Client: My target is DNA-directed RNA polymerase subunit Rpo11: MKISNFMEISVVKKDDKTLLLEFKDESFTLTNVLREFLFKDENVLEAADFQEHPLLENPKLWVKVEKGSPITALKKAARNALKEVEQLKKEVEKTLG

My starting antibody Fv is: VH: QVQLKQSDAELVKPGASVKISCKASGYGLFYGATHWVKQKPEQGLDWIGYIVEYKGKIKYNEKFKDKVTLTADKSSSTASMHLNSLTSEDSAVYFCKRQIGFEYYWGQGTTLTVSS VL: DILMTQSHKFMSTSVGDRVSITCKASQDVSKSLAWYQQKPGRSPKVLIYSASNRQTGVPDRFTGSGSGTDFTLTISNVQSEDLTDYFCQQDQETPLTFGVGTKLELK

Co-folded model of the target and the binder:
């Protein structure tokens, strides 16, 4: 089943508490960043990303939550990643002008 | 491939303590929970608890909280379960289990026999 | 704690038959239910996750159904290797709980 809000993302498998996604035409860097923010979420029990063949396969990310929806956890992780990038931008402007 | 290898069977005396280990190898060792399950001969399974290795988060089934201590060592990819004050009721096969995505991995089981 | 009840400890069947093993939860677990097969001396093997999804490598004669509190594992065209133990397990909330199991035997 696809998550229709993200043209670059497809749902490989899901259930009430677990989500496995494939990120089409993306680098492993994005899934690594998302994994790190997911793991900071107290509601996230499991998070990992993998890419068996970097030149042939898209990266995948999975997440399992204790309560609620893994989609909510993923959205929160994405928002927190955005906040970090915004803070980096401010620091660059402050330091380099 | 992900594999969970548990320590060898134990024969121990009542009142002793024991450590059962579960070493993970292969892809997907990180960022998940290791669950522990008890199975007495000819009986069902009891969930003991889990430890989230990366976070150090632990949750125990209330039935086992005074019997069991769960630990994990990230550098060796080993989760361990410590059982104290052993009695014959602790004689069982103990399994470690991990779920990674939608793949399920179980250790081979460790048989604990508590006998005087 | 959510009690998982399998009403039949033993069920008799013949090779080629259809058999249904039931599991009832004491409260709503939505679709957070798995079915396991366990052969003597072996680790449990997941057959069905999320109530109805067949695990990779599991023959299509195994079918899971239900949601909420009532769940069924159906084995069509029973094979001799299917004559073993089956457990349900909920993971809706901790403590995770298992049914006591149903042993499928040759009639």
């Amino acid at each position: 089943m696809k998550i229709s809000n993200f043209m670059e993302i497809s749902v490989v498998k899901k259930d009430d508490k677990t989500l496995l996604l494939e990120f089409k035409d993306e680098s492993f860097t994005l899934t690594n960043v998302l994994r790190e923010f997911l793991f900071k979420d107290e509601n996230v029990l499991e998070a990992a990303d993998f890419q068996e063949h970097p030149l042939l396969e898209n990266p995948k990310l999975w997440v399992k939550v204790e309560k609620g929806s893994p989609i909510t956890a993923l959205k929160k992780a994405a928002r927190n990643a955005l906040k970090e990038v915004e803070q980096l931008k401010k620091e660059v402007e402050k330091t380099l002008g | 491939q992900v594999q969970l290898k548990q320590s060898d069977a134990e024969l121990v005396k009542p009142g002793a303590s024991v450590k059962i280990s579960c070493k993970a190898s292969g892809y997907g060792l990180f960022y998940g929970a290791t669950h522990w399950v008890k199975q007495k001969p000819e009986q069902g399974l009891d969930w003991i608890g889990y430890i989230v290795e990366y976070k150090g988060k632990i949750k125990y089934n209330e039935k086992f909280k005074d019997k069991v201590t769960l630990t994990a060592d990230k550098s060796s990819s080993t989760a361990s379960m410590h059982l104290n004050s052993l009695t014959s009721e602790d004689s069982a096969v103990y399994f470690c289990k991990r779920q990674i995505g939608f793949e399920y991995y179980w250790g081979q089981g460790t048989t604990l026999t508590v006998s005087s | 704690d959510i009690l998982m009840t399998q009403s039949h400890k033993f069920m008799s069947t013949s090779v080629g038959d259809r058999v249904s093993i039931t599991c009832k939860a004491s409260q709503d677990v939505s679709k957070s239910l798995a079915w396991y097969q366990q052969k003597p001396g072996r680790s449990p093997k997941v057959l069905i996750y999320s109530a109805s999804n067949r695990q990779t490598g599991v023959p299509d004669r195994f079918t899971g159904s239900g949601s909420g509190t009532d769940f069924t594992l159906t084995i069509s065209n029973v094979q001799s290797e299917d004559l073993t133990d089956y457990f349900c397990q909920q993971d809706q909330e901790t403590p995770l709980t298992f049914g006591v199991g149903t042993k499928l035997e040759l009639k």

What is the site like?

Consultant: It spans helix residues R35, E36 and F39, strands bearing L20, L45, F50, W62 and K64, and charged stretches such as K13 to K17. All structures and binding outcomes here are computed predictions, not measurements. H: and L: mark the antibody's heavy and light chains, target residues have no prefix, and numbering is sequential along each chain.

Client: Take H:K55L + H:F102A. In CDR-H2, H:K55 hydrogen-bonds to the backbone of F39, D41 and V44. In CDR-H3, H:F102 rests against K13, K14, T18 and L20.

Consultant: Predicted affinity falls sharply, so the starting design remains our template, the best so far. The variant cannot be placed reliably on the target. Leucine lacks a side-chain hydrogen-bond donor and alanine lacks the ring's surface, so either loss could be responsible.

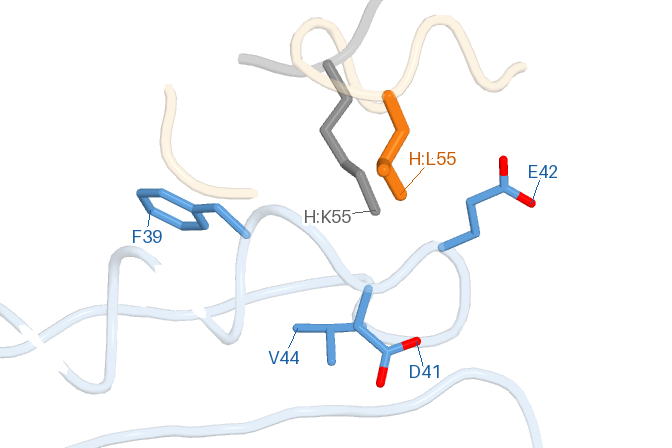
H:K55L is shown with F39, D41, E42 and V44, with the old side chain gray, the new one orange and target residues blue. Only one of the repeated predictions is pictured each time, with dashes for its possible hydrogen bonds; the discussion ignores those that don't recur across predictions.

Client: What about H:Y31N in CDR-H1? The tyrosine lies against R35 and F39, with a backbone hydrogen bond to A47.

Consultant: Predicted affinity is about level, and the template stays. Asparagine keeps the backbone bond and meets A48. H:Y27 loses its contacts while CDR-H2 gains others, which may compensate.

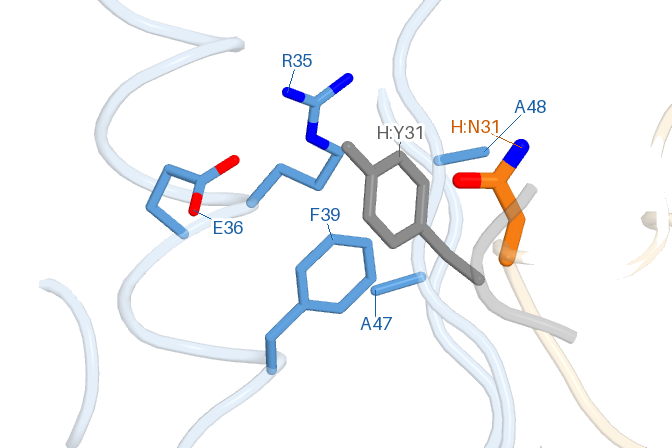
H:Y31N is shown with R35, F39, A47 and A48.

Client: And H:F102W, enlarging the ring beside K13, K14, T18 and L20?

Consultant: That variant is inferior by the score. Tryptophan reaches W62 but gives up K14, suggesting that the larger ring fits this surface less well.

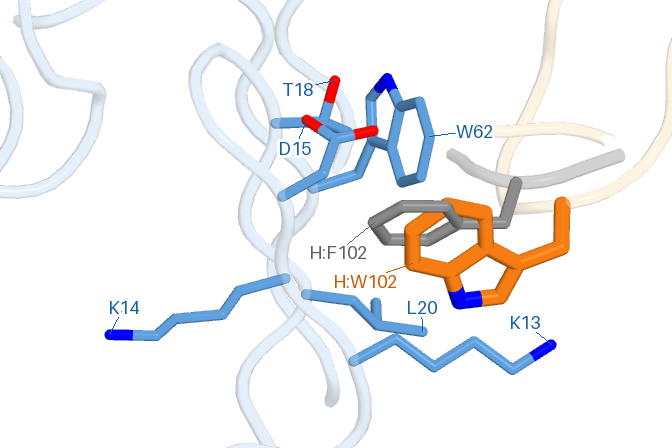
H:F102W is shown with K13, K14, L20 and W62.

Client: In CDR-L1, L:S30 hydrogen-bonds to D16. What does L:S30N do?

Consultant: It makes little difference by the score and is not kept. Asparagine only grazes D16, so the serine's hydrogen bond appears dispensable.

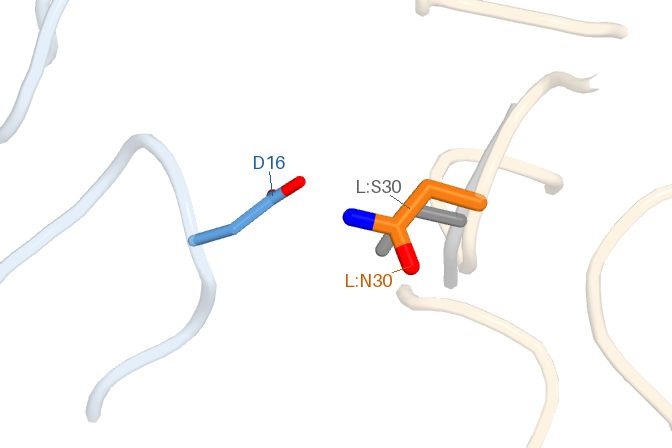
L:S30N is shown with D16.

Client: H:G32 in CDR-H1 only brushes F39, L45 and E46. How does H:G32L fare?

Consultant: Predicted affinity rises, and this becomes the template. Leucine settles against E46, probably filling space that glycine leaves empty. That apparently outweighs the loss of hydrogen bonds from H:Y31 to A47 and from H:K55 to F39.

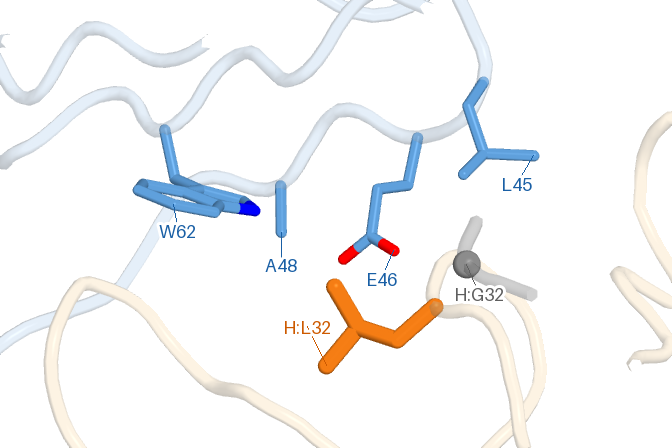
H:G32L is shown with L45, E46, A48 and W62.

Client: What about H:Y31H + H:Y50Q? H:Y31 now hydrogen-bonds to R35 and contacts F39. H:Y50, in CDR-H2, lies against L45 and hydrogen-bonds to E66.

Consultant: The pair is expected to reduce affinity. Histidine retains only F39, glutamine scarcely reaches L45, and the bonds from H:Y54 to E36 and H:Q99 to K64 disappear. Since position 31 tolerates asparagine in the starting design, I suspect the loss of H:Y50, though no variant isolates it.

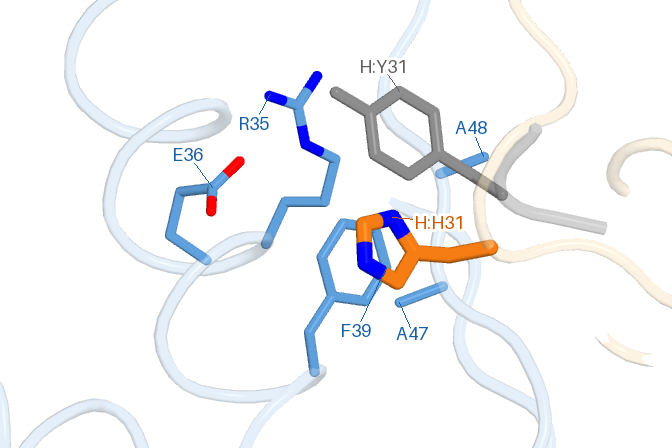
H:Y31H is shown with R35, E36 and F39.

Client: Consider H:G101A + H:F102L in CDR-H3. The glycine skims W62, while the phenylalanine now covers K13, K14, D15, T18, L20 and W62.

Consultant: Predicted affinity hardly moves, so neither is adopted. Alanine gains L20 and F50, while leucine holds only K13 and L20. A gain at one position may offset a loss at the other.

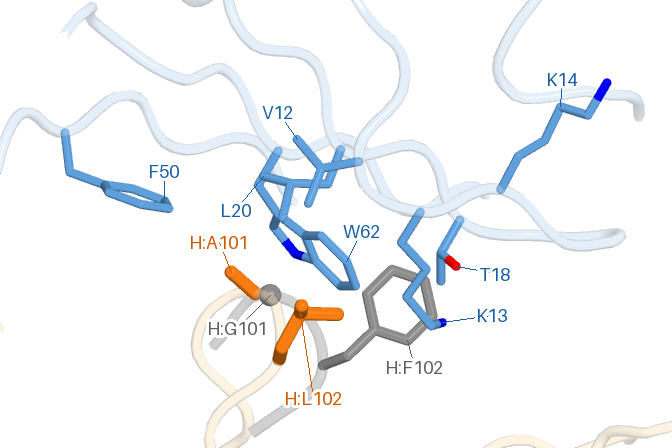
H:G101A + H:F102L is shown with K13, L20, F50 and W62.

Client: L:S32 in CDR-L1 has no consistent target contact. What happens with L:S32F?

Consultant: The variant roughly ties with the template by the score and is set aside. The ring lies along D15, D16 and K17, but the bonds from H:Q99 to K64 and L:S30 to D16 are lost. Added surface seems to be traded for polar contacts.

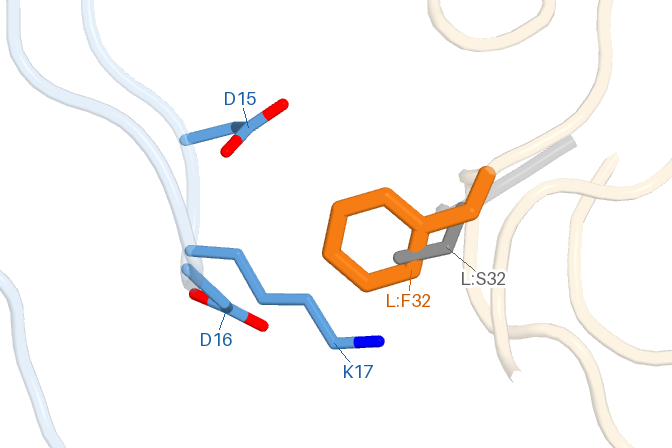
L:S32F is shown with D15, D16 and K17.

Client: And H:Y31R, replacing the tyrosine against R35 and F39?

Consultant: Expected affinity is essentially unchanged, and the template stands. Arginine still touches both residues and forms a salt bridge with E36. It also brings positive charge close to R35, which may cancel the benefit.

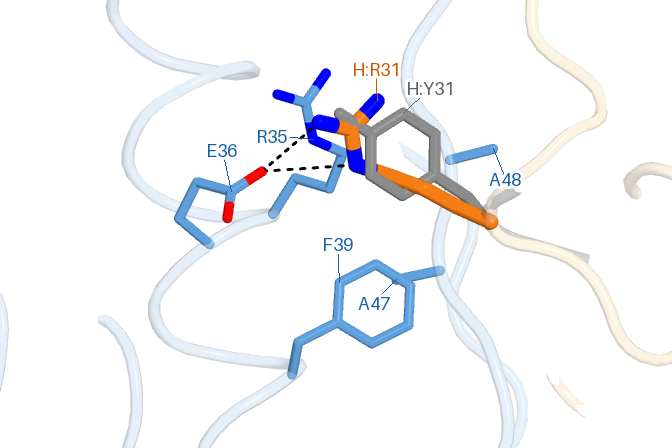
H:Y31R is shown with R35, E36 and F39.

Client: H:A33 in CDR-H1 touches L45, and its backbone hydrogen-bonds to E46. What does H:A33W do?

Consultant: It is far inferior by the score. No dependable binding arrangement emerges, so there are no new contacts to read. With the backbone so close to the target, there is probably no room for tryptophan.

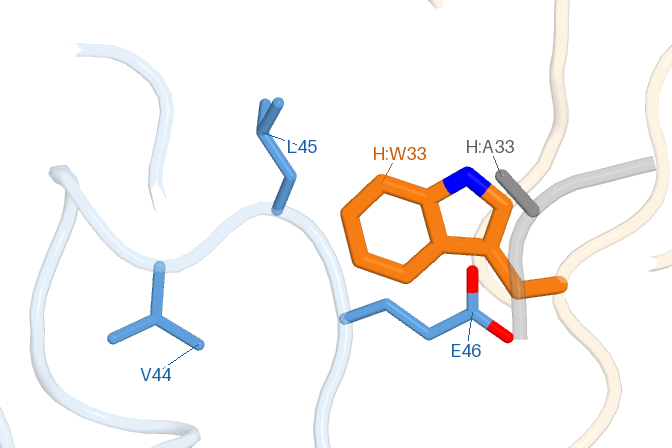
H:A33W is shown with V44, L45 and E46.

Client: How about H:K57S + L:S30D? H:K57 in CDR-H2 forms a salt bridge with E66, and L:S30 bonds to D16.

Consultant: Predicted affinity holds about steady, and the template is retained. The bridge goes and aspartate sits near the similarly charged D16, while H:I100 gains contact with F50. Either that compensates, or these polar contacts contribute little, as is common where water competes for them.

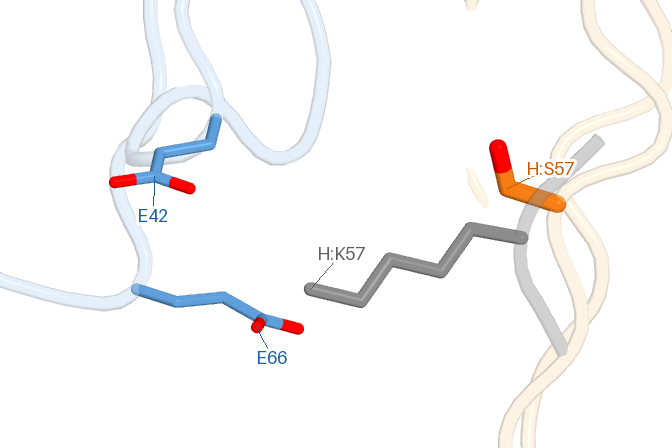
H:K57S is shown with E42 and E66.

Client: And H:A33V + H:K57M, changing the alanine beside L45 and E46 and the lysine paired with E66?

Consultant: Predicted affinity falls. Valine touches L45 and E46 but lacks the backbone bond, and methionine makes no lasting contact. H:Y50 and H:Q99 also lose hydrogen bonds. Because the previous variant tolerates losing the salt bridge, crowding by the branched valine is the likelier cause.

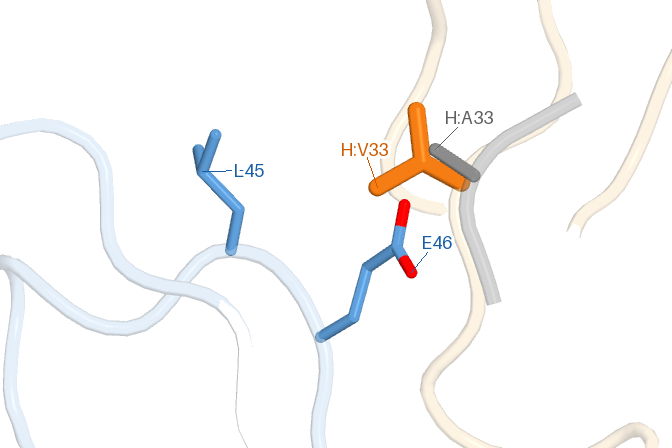
H:A33V is shown with L45 and E46.

Client: What about H:G101A + H:E103K in CDR-H3? The glycine skims W62, and the glutamate has no stable target partner.

Consultant: This variant is superior by the score, and both mutations join the template. Alanine meets L20, and neighbouring H:I100 now rests on F50 and W62. The lysine has no steady contact here. Closer hydrophobic packing is a plausible reason, though the charge reversal could also help at a distance.

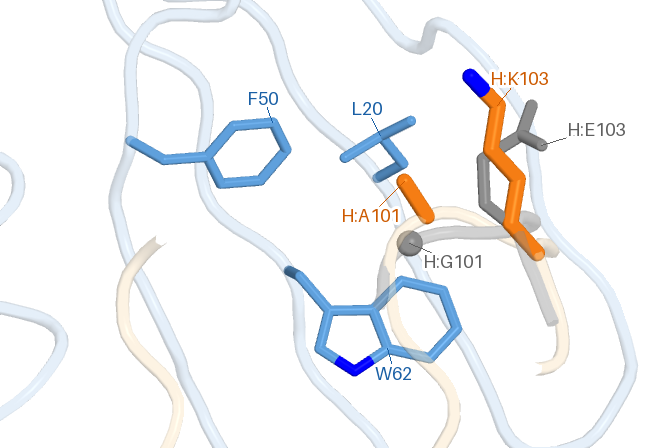
H:G101A + H:E103K is shown with L20, F50 and W62.

Client: Consider H:I100L + L:S30K. The isoleucine sits against F50 and W62, and the serine bonds to D16.

Consultant: Together they are expected to enhance affinity, and both are carried forward. Leucine keeps the same aromatic partners, while lysine lies against D16. Backbone hydrogen bonds form from L:K31 to D16 and from L:D91 to K17. Leucine's shape may fit better, or positive charge may suit this acidic spot, but their effects are not separated.

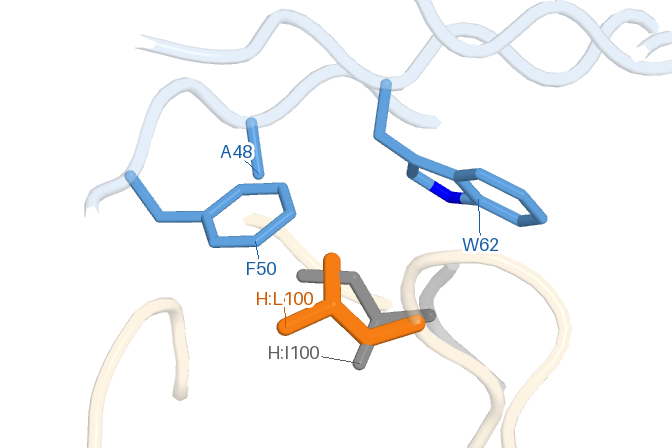
H:I100L is shown with A48, F50 and W62.

Client: In CDR-L3, L:D91 has a salt bridge with K64 and a backbone bond to K17. How does L:D91Y fare?

Consultant: It is inferior to the template by the score. Tyrosine hydrogen-bonds to D15 but gives up both original interactions, and L:K30 and L:Y49 lose contacts too. A neutral ring seems a poor substitute for an acid facing K64.

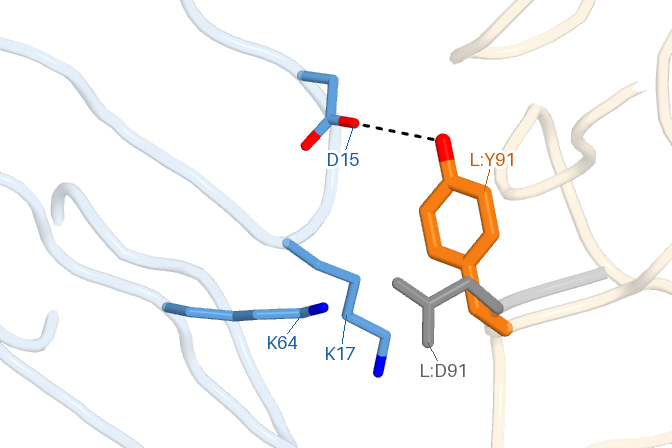
L:D91Y is shown with D15, K17 and K64.

Client: What about H:V52L + L:S50A? H:V52 in CDR-H2 lightly touches F39 and L45, and L:S50 in CDR-L2 hydrogen-bonds to D15.

Consultant: Predicted affinity falls steeply. Leucine reaches E46, but contacts from H:Y27 to F50, H:A33 to L45 and H:Y50 to E66 are lost. Alanine still touches D15, without the hydrogen bond. The extra bulk may shift the heavy-chain loops, and the missing hydroxyl may add to the cost.

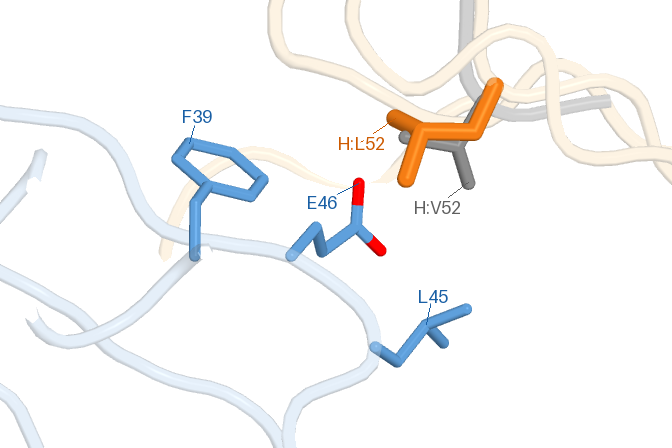
H:V52L is shown with F39, L45 and E46.

Client: And H:L100I + L:S50R? The leucine contacts F50 and W62, and the serine bonds to D15.

Consultant: This combination is expected to reduce affinity. Isoleucine keeps both aromatic partners and arginine forms a salt bridge with D15, yet H:F102 loses D15, L:K30 loses D16 and H:Y50 loses its packing with E66. Arginine may displace its neighbours, or the return to isoleucine may undo a better fit.

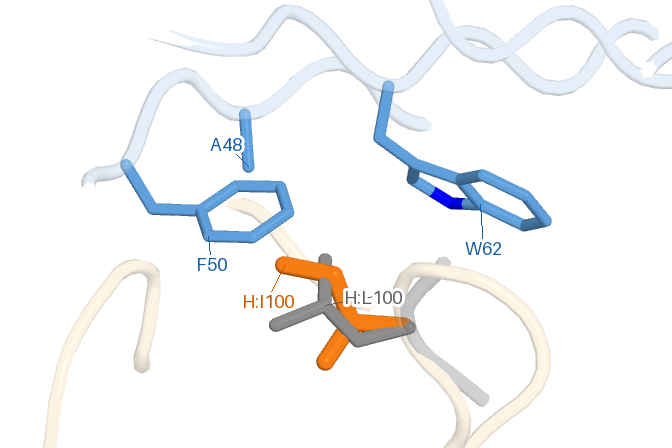
H:L100I is shown with A48, F50 and W62.

Client: Which design is best overall?

Consultant: The one carrying H:G32L + H:I100L + H:G101A + H:E103K + L:S30K. It is far superior to the start by the score, and its confidently modelled interface includes a salt bridge from H:K103 to E52.

Its sequence is: VH: QVQLKQSDAELVKPGASVKISCKASGYGLFYLATHWVKQKPEQGLDWIGYIVEYKGKIKYNEKFKDKVTLTADKSSSTASMHLNSLTSEDSAVYFCKRQLAFKYYWGQGTTLTVSS VL: DILMTQSHKFMSTSVGDRVSITCKASQDVKKSLAWYQQKPGRSPKVLIYSASNRQTGVPDRFTGSGSGTDFTLTISNVQSEDLTDYFCQQDQETPLTFGVGTKLELK

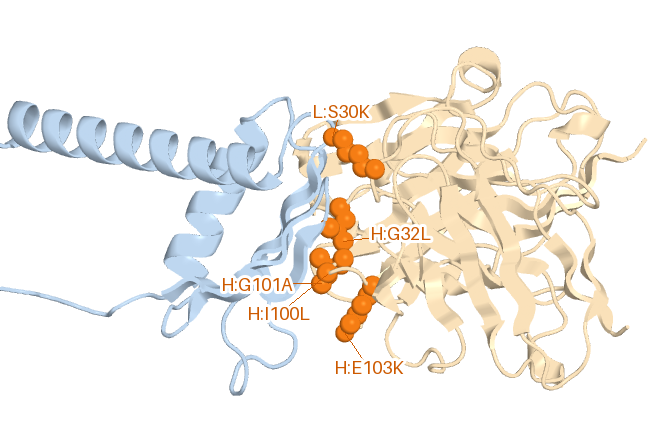
The final complex is shown with the target pale blue, the binder pale orange and side chains that differ from the start as orange spheres.

Client: So what does this target want from a binder?

Consultant: The predictions favor a closely fitted hydrophobic CDR-H3 over L20, F50 and W62, using H:L100, H:A101 and H:F102. Beside L45 and E46, they favor leucine at H:32 and a small alanine at H:33. The best design also keeps H:Y50 against L45 and E66, and H:K55 donating hydrogen bonds to the target backbone. On the light chain, an acid at L:91 suits K64, and a small hydroxyl at L:50 appears to suit D15. Several of these preferences rest on paired mutations and remain tentative.

H:31 and L:30 accept varied side chains, and the H:K57 salt bridge looks optional. The predictions argue against bulk at H:33, tryptophan at H:102 and tyrosine at L:91, and suggest caution about enlarging H:52 or L:50. A new ring contact or salt bridge is not enough in itself, so weigh it against the neighbouring contacts it displaces.